An aspartate stands out on one helix of our target, the cell wall assembly regulator SMI1 from Corynebacterium: a negative charge right beside a patch of leucines. Facing it is a minibinder of 74 residues. All structures and binding changes here are computational predictions, not observations.

Target: MNGTSTITATLNELEFLMSTIYPPAFMALGDGMALADIQRTVNAYSPVLEKAGVDFPSELVELYHWHNGSNREDIIGPVQLLSLEEALETWRALIDARDTEFPSDDWYYPSWIPFAESWSDSYLCIDAKGVAGGNRGQIVEFNRNRPSRTIQALYMRDWFQQVVDDYALEELTRTHGIPAGEEGEDGLYDYDPEEPPEGPNCHVRFFEAGE

Starting binder: SAPEERSKKLEEVLEKVEGRKKYLKENGLEVTDEEIDKVHEEYKDDLMELIKKLNVNVTRKVPYMLIRKMFYQN

The predicted pose of the binder on its target:
Amino acid sequence: MNGTSTITATLNELEFLMSTIYPPAFMALGDGMALADIQRTVNAYSPVLEKAGVDFPSELVELYHWHNGSNREDIIGPVQLLSLEEALETWRALIDARDTEFPSDDWYYPSWIPFAESWSDSYLCIDAKGVAGGNRGQIVEFNRNRPSRTIQALYMRDWFQQVVDDYALEELTRTHGIPAGEEGEDGLYDYDPEEPPEGPNCHVRFFEAGE
Amino acid sequence: SAPEERSKKLEEVLEKVEGRKKYLKENGLEVTDEEIDKVHEEYKDDLMELIKKLNVNVTRKVPYMLIRKMFYQN
């Protein structure tokens, strides 16, 4: 039990807030997976793990034990959680594409394991290795067709804590009559890679791949 | 009790922010991060206490972002 559950409490708080203030996301969550089923599914992709030279992150095991994707429903802004099978197949495809489609070796790193889709051709990934000047466990937004990259959090727990914070902020603004702001800010949309978050505990870094 | 208490404290913060916005406008000044920081420092603990009554654990980003939204609301 020691050191094995680092994000589950945060995920459970997110689920509670979803059920309260964004029921479409809550109702779209796939069932949580038993640990044995997660292991079996990951083992079917062992050639991908071997090629990437990484172990499957325990953070992703906690995520899929909690819920298996969001069934193409946005959980925050344009972000949709991939099911485990979708994540693994996307990962395999990105690694394969690296050999033939990407303009440089630093366009995509095999240790970047996708767990969510964002904007067109964008993925949120956990970095299983700590590449591109970052740490193992960092959350990277990667775009397949553009060179901009964003470190959105230093750890997956922090990324999901940001989502909890955004839901809590929305609850407060709705309950107390504070305007939601411009369109796109009316929902649970708060991630802008060109304007890093301000205030305490902000850990965002921007960089570009290749030339 | 808790909903009523949140409303009163949030109204106090809104009133403070609106006073600062009026002063800045009357003097031809823009809202700055320094103005937002001053109000945040004054109310951050009170707002964190209010937020904890929602029965969720949030970071100190939430009271800051709330005050920021108040400054930039239409």

That aspartate is target Asp165, and it hydrogen-bonds to Thr59 in the loop before the binder's third helix. The third helix covers target Leu169 and Leu172, the second also reaches Leu172, and the first rests against target His176. Each mutant is built on the best design so far, called the template. Residues belong to the binder unless identified as the target's.

## Mutant 1

Q: Rank S7E/K69I against the template: which should bind more strongly?

A: The template is predicted to. In it, Ser7 on the first helix grazes target His176, while Lys69 on the third lies against target Leu169 and Thr173. Branched isoleucine may fit less well than lysine's long chain, but the mutant cannot be placed reliably, and either mutation could be responsible.

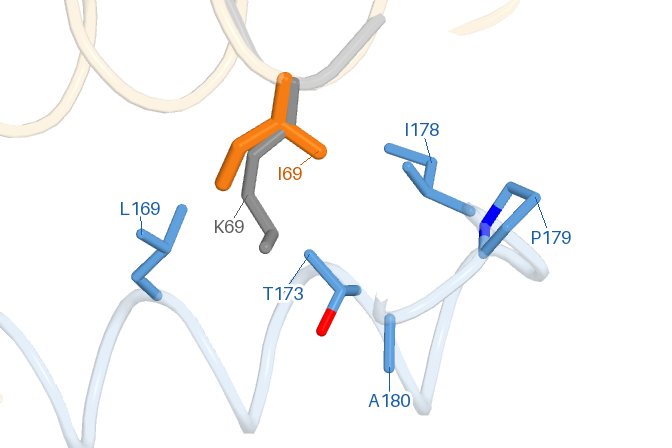
K69I overlaid on the template's pose near target Leu169 and Thr173, with the old side chain gray, the new one orange and target residues blue. Each close-up shows one of several predicted models, with close polar atoms joined by dashes; the text goes by what most predictions agree on, which may be fewer bonds.

## Mutant 2

Q: Is R68E expected to bind more tightly than the template?

A: No; predicted binding is far weaker. Arg68, on the third helix, only brushes target Glu198, yet reversing its charge leaves no dependable pose. Charges act at a distance, so an attraction has probably become a repulsion.

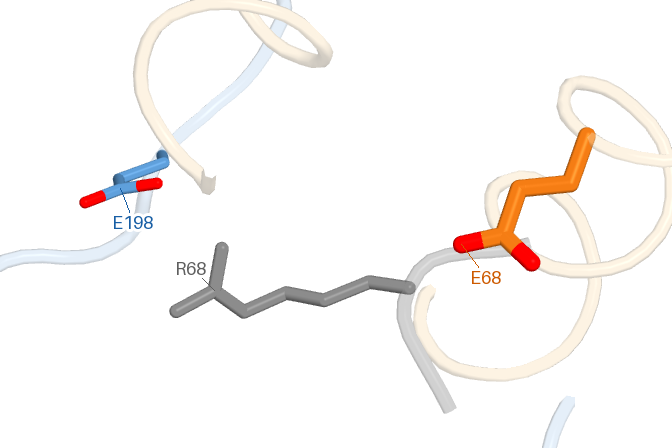
R68E overlaid on the template's pose beside target Glu198.

## Mutant 3

Q: In which direction does R6A/R68N push predicted binding?

A: Sharply downward. Arg6 on the first helix leans on target His176, and alanine has much less surface to offer. Asparagine, meanwhile, removes the positive charge near target Glu198. Both losses are plausible causes, though the new contacts are uncertain.

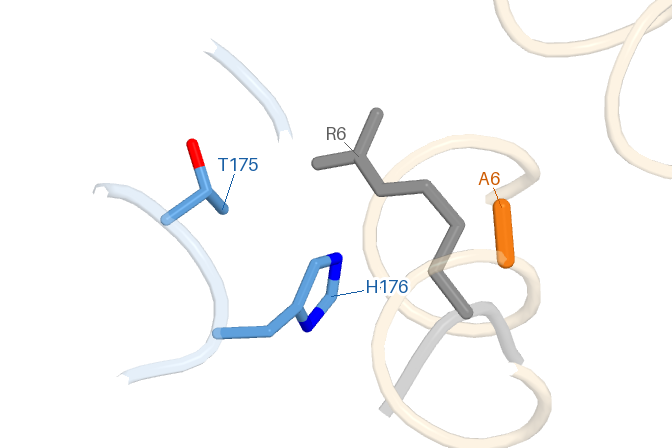
R6A set on the template's pose near target Thr175 and His176.

## Mutant 4

Q: Does P3N gain or lose predicted affinity?

A: Neither; it is about the same, and we keep the template. At the start of the first helix, neither proline nor asparagine makes lasting contact with the target, which probably explains the indifference.

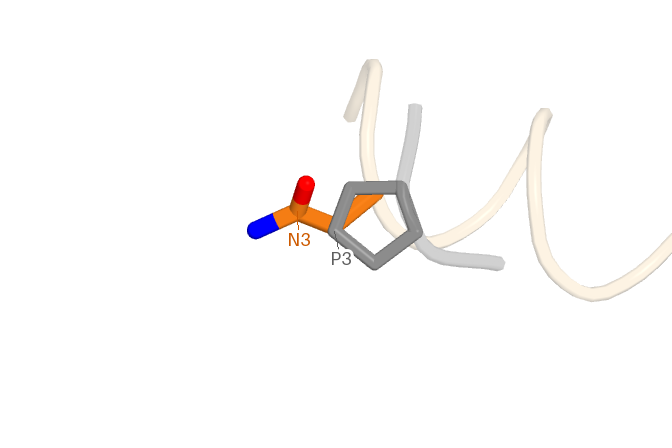
P3N, with no target residue near enough to draw.

## Mutant 5

Q: Which should bind more strongly, R60H/V62W or the template?

A: The template, by a wide computed margin. Early in its third helix, Arg60 meets target Pro200 and Val62 sits against target Asp165. The mutant has no convincing placement. Tryptophan may be too bulky for valine's space, but its effect cannot be separated from the histidine's.

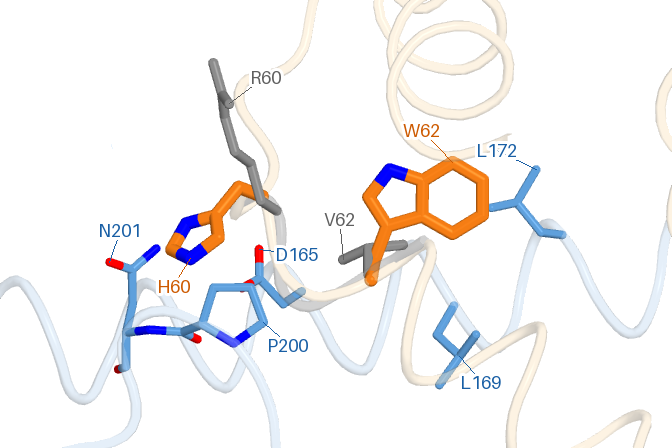
R60H/V62W overlaid on the template's pose near target Asp165, Leu169 and Pro200.

## Mutant 6

Q: Does V58M/V62A tighten the modelled binding?

A: No, it weakens it greatly. Loop residue Val58 lightly touches target Gln161, Asp165 and Ala168. Methionine might crowd that spot, while alanine at 62 might leave a gap against target Asp165. Without a trustworthy pose, both remain inferences.

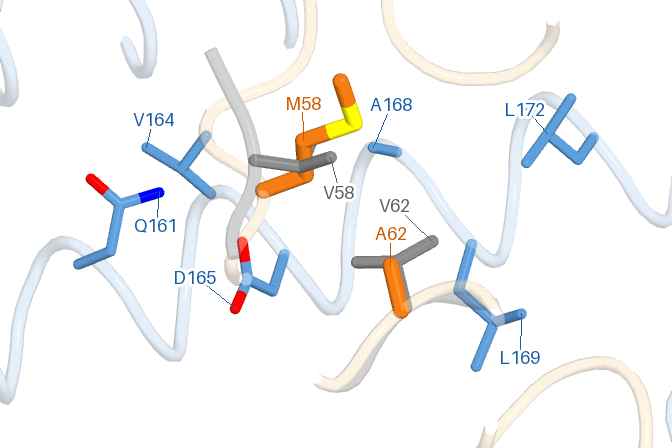
V58M/V62A set on the template's pose among target Gln161, Asp165, Ala168 and Leu169.

## Mutant 7

Q: Which way does P3Y/R68G move predicted binding?

A: Far downward. No clear pose emerges, but Pro3 has no steady contact to lose, so suspicion falls on position 68. Glycine there removes the charge near target Glu198, and its flexibility may also loosen the helix.

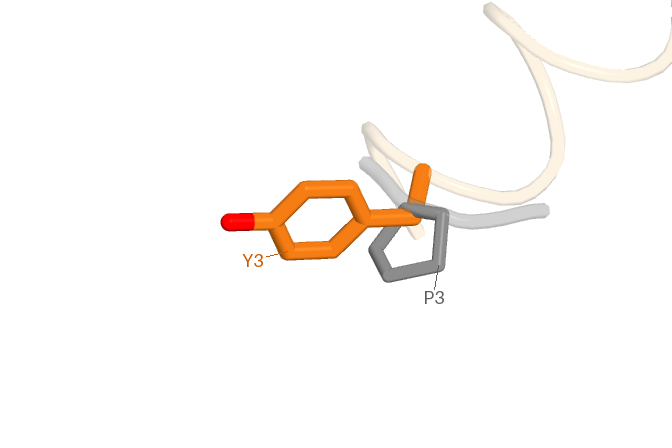
P3Y overlaid on the template's pose, with no target residue close enough to show.

## Mutant 8

Q: Is N57L/K69T expected to gain or lose affinity?

A: It is predicted to lose a great deal. Loop residue Asn57 hydrogen-bonds to target Glu13 and has backbone hydrogen bonds with target Glu13 and Gln161. Leucine's side chain cannot hydrogen-bond, and threonine at 69 has less reach toward target Leu169. Either could explain why the mutant finds no settled position.

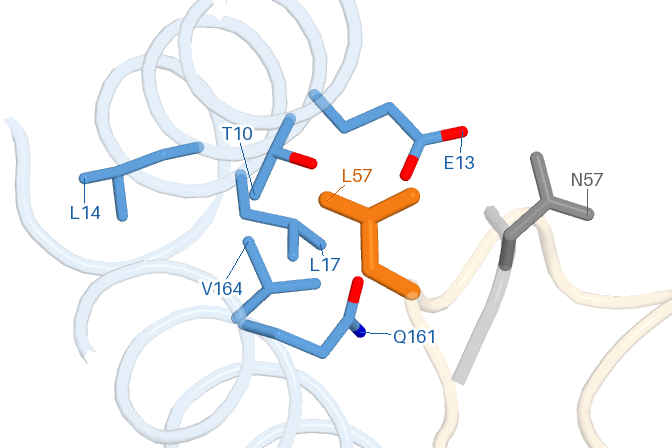
N57L set on the template's pose near target Glu13, Leu17 and Gln161.

## Mutant 9

Q: Rank V58P/V62I against the template: which comes out stronger?

A: The template is predicted to bind far more strongly. Both valines lie by target Asp165, flanking Thr59. Proline restricts the loop's backbone and isoleucine adds bulk, so either might disturb the hydrogen bonding there. The mutant's pose is too uncertain to tell.

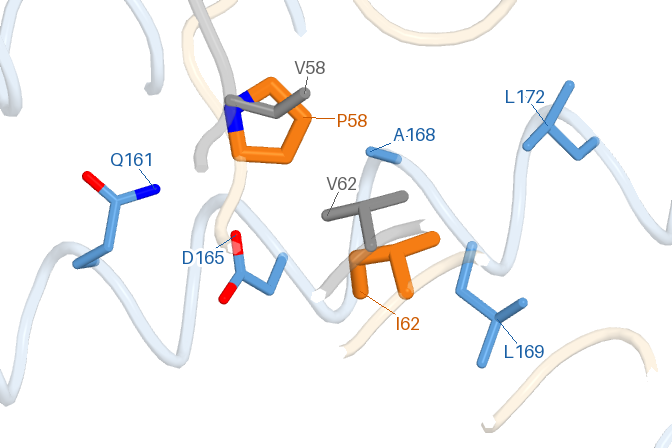
V58P/V62I with target Gln161, Asp165, Ala168 and Leu169.

## Mutant 10

Q: Should R6L/R68E hold the target more tightly?

A: No; computed binding is much weaker. Leucine could in principle still lie against target His176, though no reliable pose shows it. R68E alone already causes a large predicted loss, so we learn little about position 6.

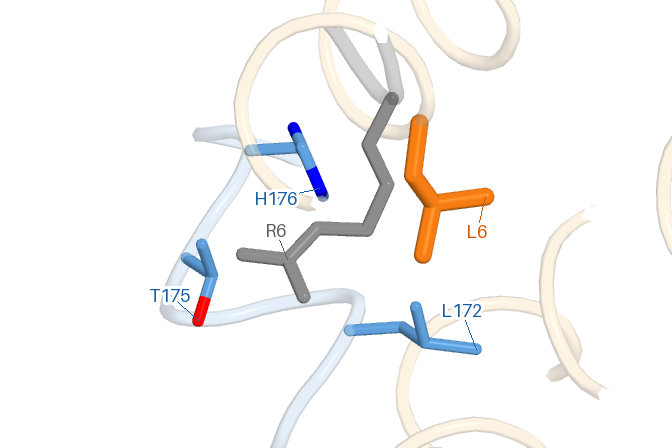
R6L overlaid on the template's pose near target Leu172, Thr175 and His176.

## Mutant 11

Q: In which direction does L10W/V62H shift modelled binding?

A: Steeply downward. Leu10 on the first helix contacts target His176, and Val62 contacts target Asp165. Both give way to larger, rigid rings that may hold the surfaces apart, although the mutant's own contacts cannot be assigned.

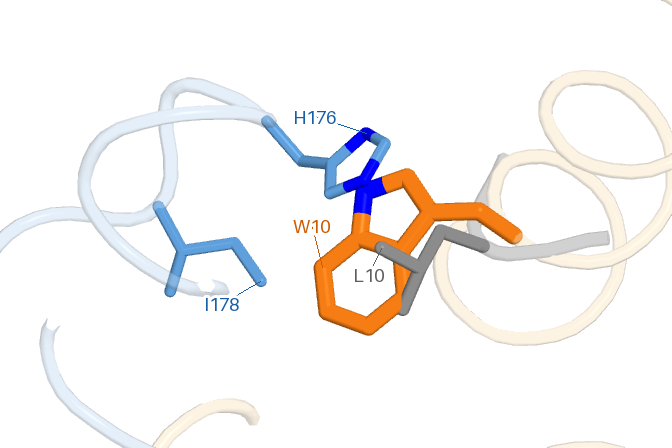
L10W set on the template's pose beside target His176 and Ile178.

## Mutant 12

Q: Does R6F/K61R gain or lose affinity for the target?

A: It gains a great deal of predicted affinity and becomes the template. Where Arg6 met target His176, Phe6 covers both that histidine and target Leu172. On the third helix, Lys61 only skimmed the surface, whereas Arg61 forms salt bridges with target Asp165 and Asp166 and hydrogen-bonds to the backbone of target Gln162.

An aromatic ring suits a leucine and histidine surface, and arginine's broad, charged tip can engage several oxygens at once. Both may help, but neither is tested alone. Elsewhere, Ser7 gains a hydrogen bond to target His176, and Val56 loses its packing against target Phe16 and Leu17.

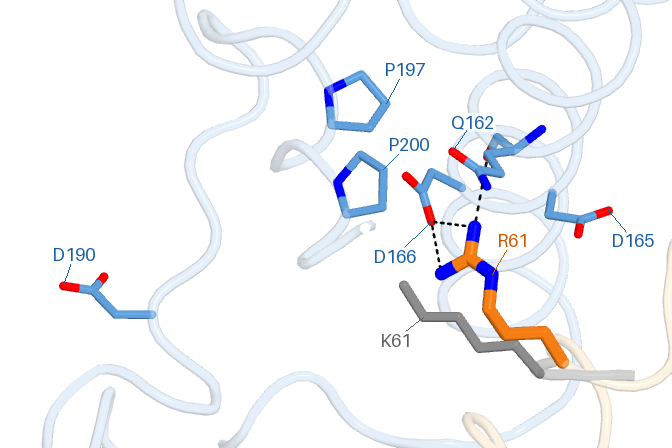
K61R with target Gln162, Asp165, Asp166 and Pro200.

## Mutant 13

Q: Between T59G/Y72N and the template, which should bind more strongly?

A: The template, by a large predicted margin. Gly59 keeps the backbone hydrogen bond to target Asp165 but gives up threonine's side-chain bond and its packing against target Gln161 and Asp165. Asn57 also loses its backbone bonds to the target, and Leu66 parts from target Ile178. Position 72, late in the third helix, has no steady contact before or after, so a slackened loop is the likelier cause, though unproven.

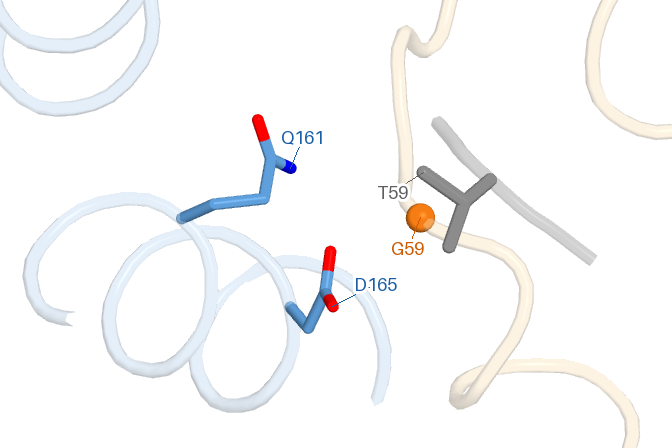
T59G beside target Gln161 and Asp165.

## Mutant 14

Q: Is Y72I/N74Y predicted to bind more tightly?

A: No, far more weakly. Neither Tyr72 nor the terminal Asn74 steadily touches the target, yet the mutant cannot be positioned with any certainty. The contacts do not explain this. Tyr72 also changes in the previous mutant, which cautions against blaming that loss wholly on glycine.

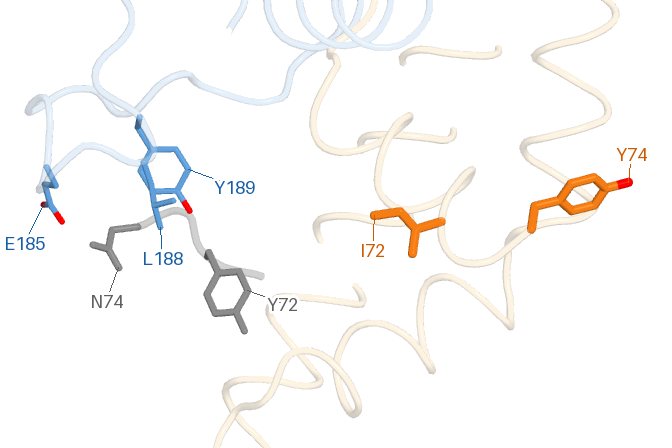
Y72I/N74Y overlaid on the template's pose near target Glu185, Leu188 and Tyr189.

## Mutant 15

Q: Where does L10I/L66K push computed binding?

A: A long way down. Leu66 on the third helix nestles against target Leu169 and Ile178, where burying a lysine's charge would probably be costly. Isoleucine at 10 also changes the shape presented to target His176. There is no firm pose to distinguish these effects.

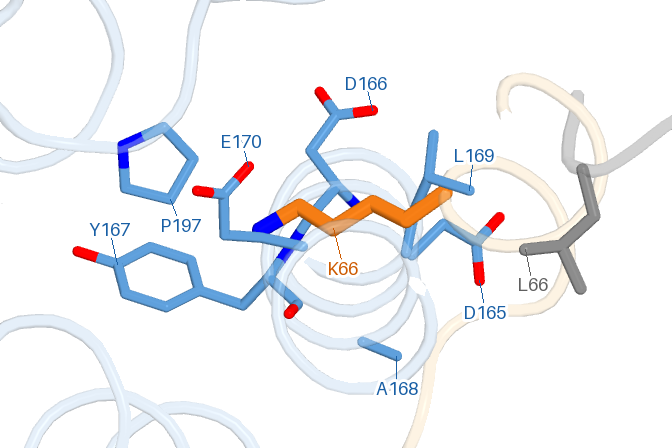
L66K set on the template's pose near target Asp165, Leu169 and Glu170.

## Mutant 16

Q: Will R60P gain or lose modelled affinity?

A: It gains, and the mutation is carried forward. By now Arg60 has no lasting target contact, and Pro60 only grazes target Pro200 and Asn201. So light a touch explains little. Proline often suits the beginning of a helix, however, and here it may steady the turn from the loop into the third helix.

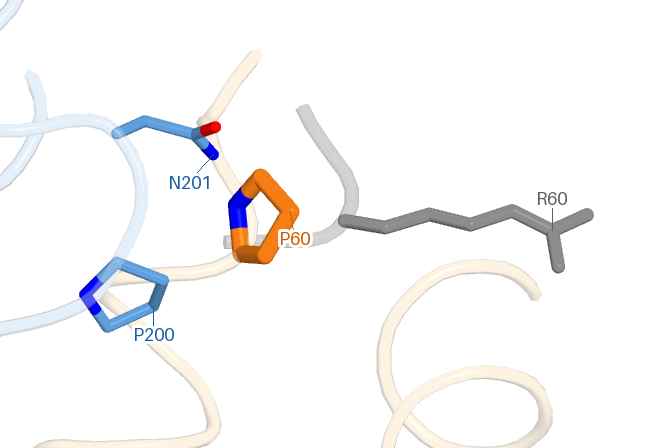
R60P beside target Pro200 and Asn201.

## Mutant 17

Q: Rank L10F/L66P against the template: which should bind more strongly?

A: The template is far ahead in the prediction. Its Leu10 touches target His176 and Ile178, and its Leu66 touches target Leu169 and Ile178; the mutant's placement is unresolved. Within a helix, proline breaks the backbone hydrogen bonding, so Pro66 is a natural suspect, though phenylalanine could also crowd its neighbors.

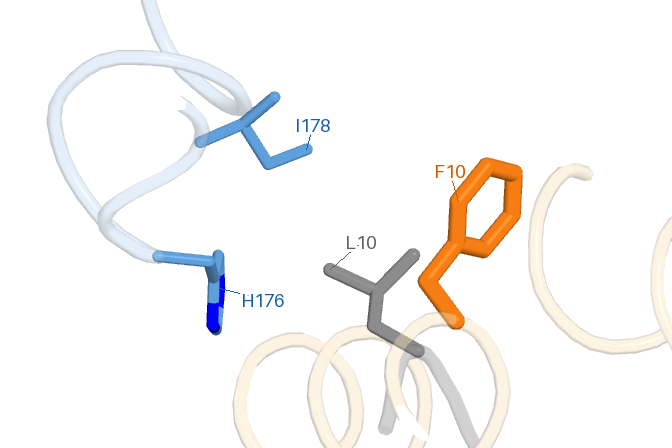
L10F overlaid on the template's pose beside target His176 and Ile178.

## Mutant 18

Q: Does L54M/V56L bind more tightly than the template?

A: Yes, it is predicted to, and both mutations are kept. On the second helix, Met54 brushes target Leu172 and His176 much as leucine did. In the loop, Val56 only skimmed target Glu13 and Ala168, whereas Leu56 settles against target Ala168 and Leu172. Asn57 also regains a hydrogen bond to target Glu13. Leucine's longer nonpolar reach is a plausible cause, though methionine may contribute.

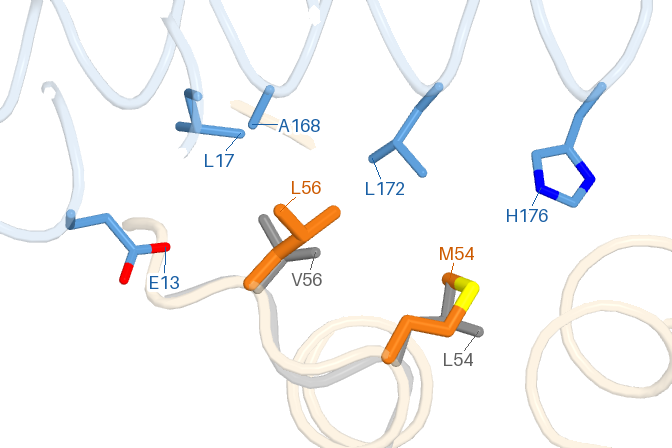
L54M/V56L with target Glu13, Ala168, Leu172 and His176.

## What the target wants

The best design overall carries R6F/L54M/V56L/R60P/K61R. It is predicted to bind far more strongly than the start, with a confidently modelled interface.

Final binder: SAPEEFSKKLEEVLEKVEGRKKYLKENGLEVTDEEIDKVHEEYKDDLMELIKKMNLNVTPRVPYMLIRKMFYQN

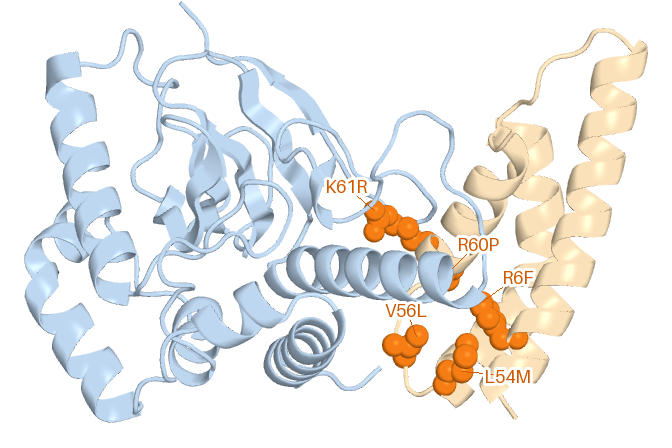
The whole final complex, with the target pale blue, the binder pale orange and side chains that differ from the start as orange spheres.

The predictions favor nonpolar cover along the target's leucine patch. Phe6, Ile51 and Leu56 gather around target Leu172, while Val62, Met65, Leu66 and Lys69 lie against target Leu169. Next door, target His176 takes packing from Phe6 and Leu10 and a hydrogen bond from Ser7.

They also favor polar partners for the target's acids. In the loop, Asn57 hydrogen-bonds to target Glu13 and Thr59 to target Asp165. On the third helix, Arg61 forms a salt bridge with target Asp166 and Arg68 with target Glu198, and proline suits the helix's start at 60.

The clearest thing to avoid is negative charge at 68. Paired mutations also argue, less directly, against replacing Val62 or Leu10, putting charge or proline at 66, and removing the loop's hydrogen-bonding side chains. Even Tyr72, without a steady contact, deserves caution, since both mutants that replace it are predicted to bind far more weakly.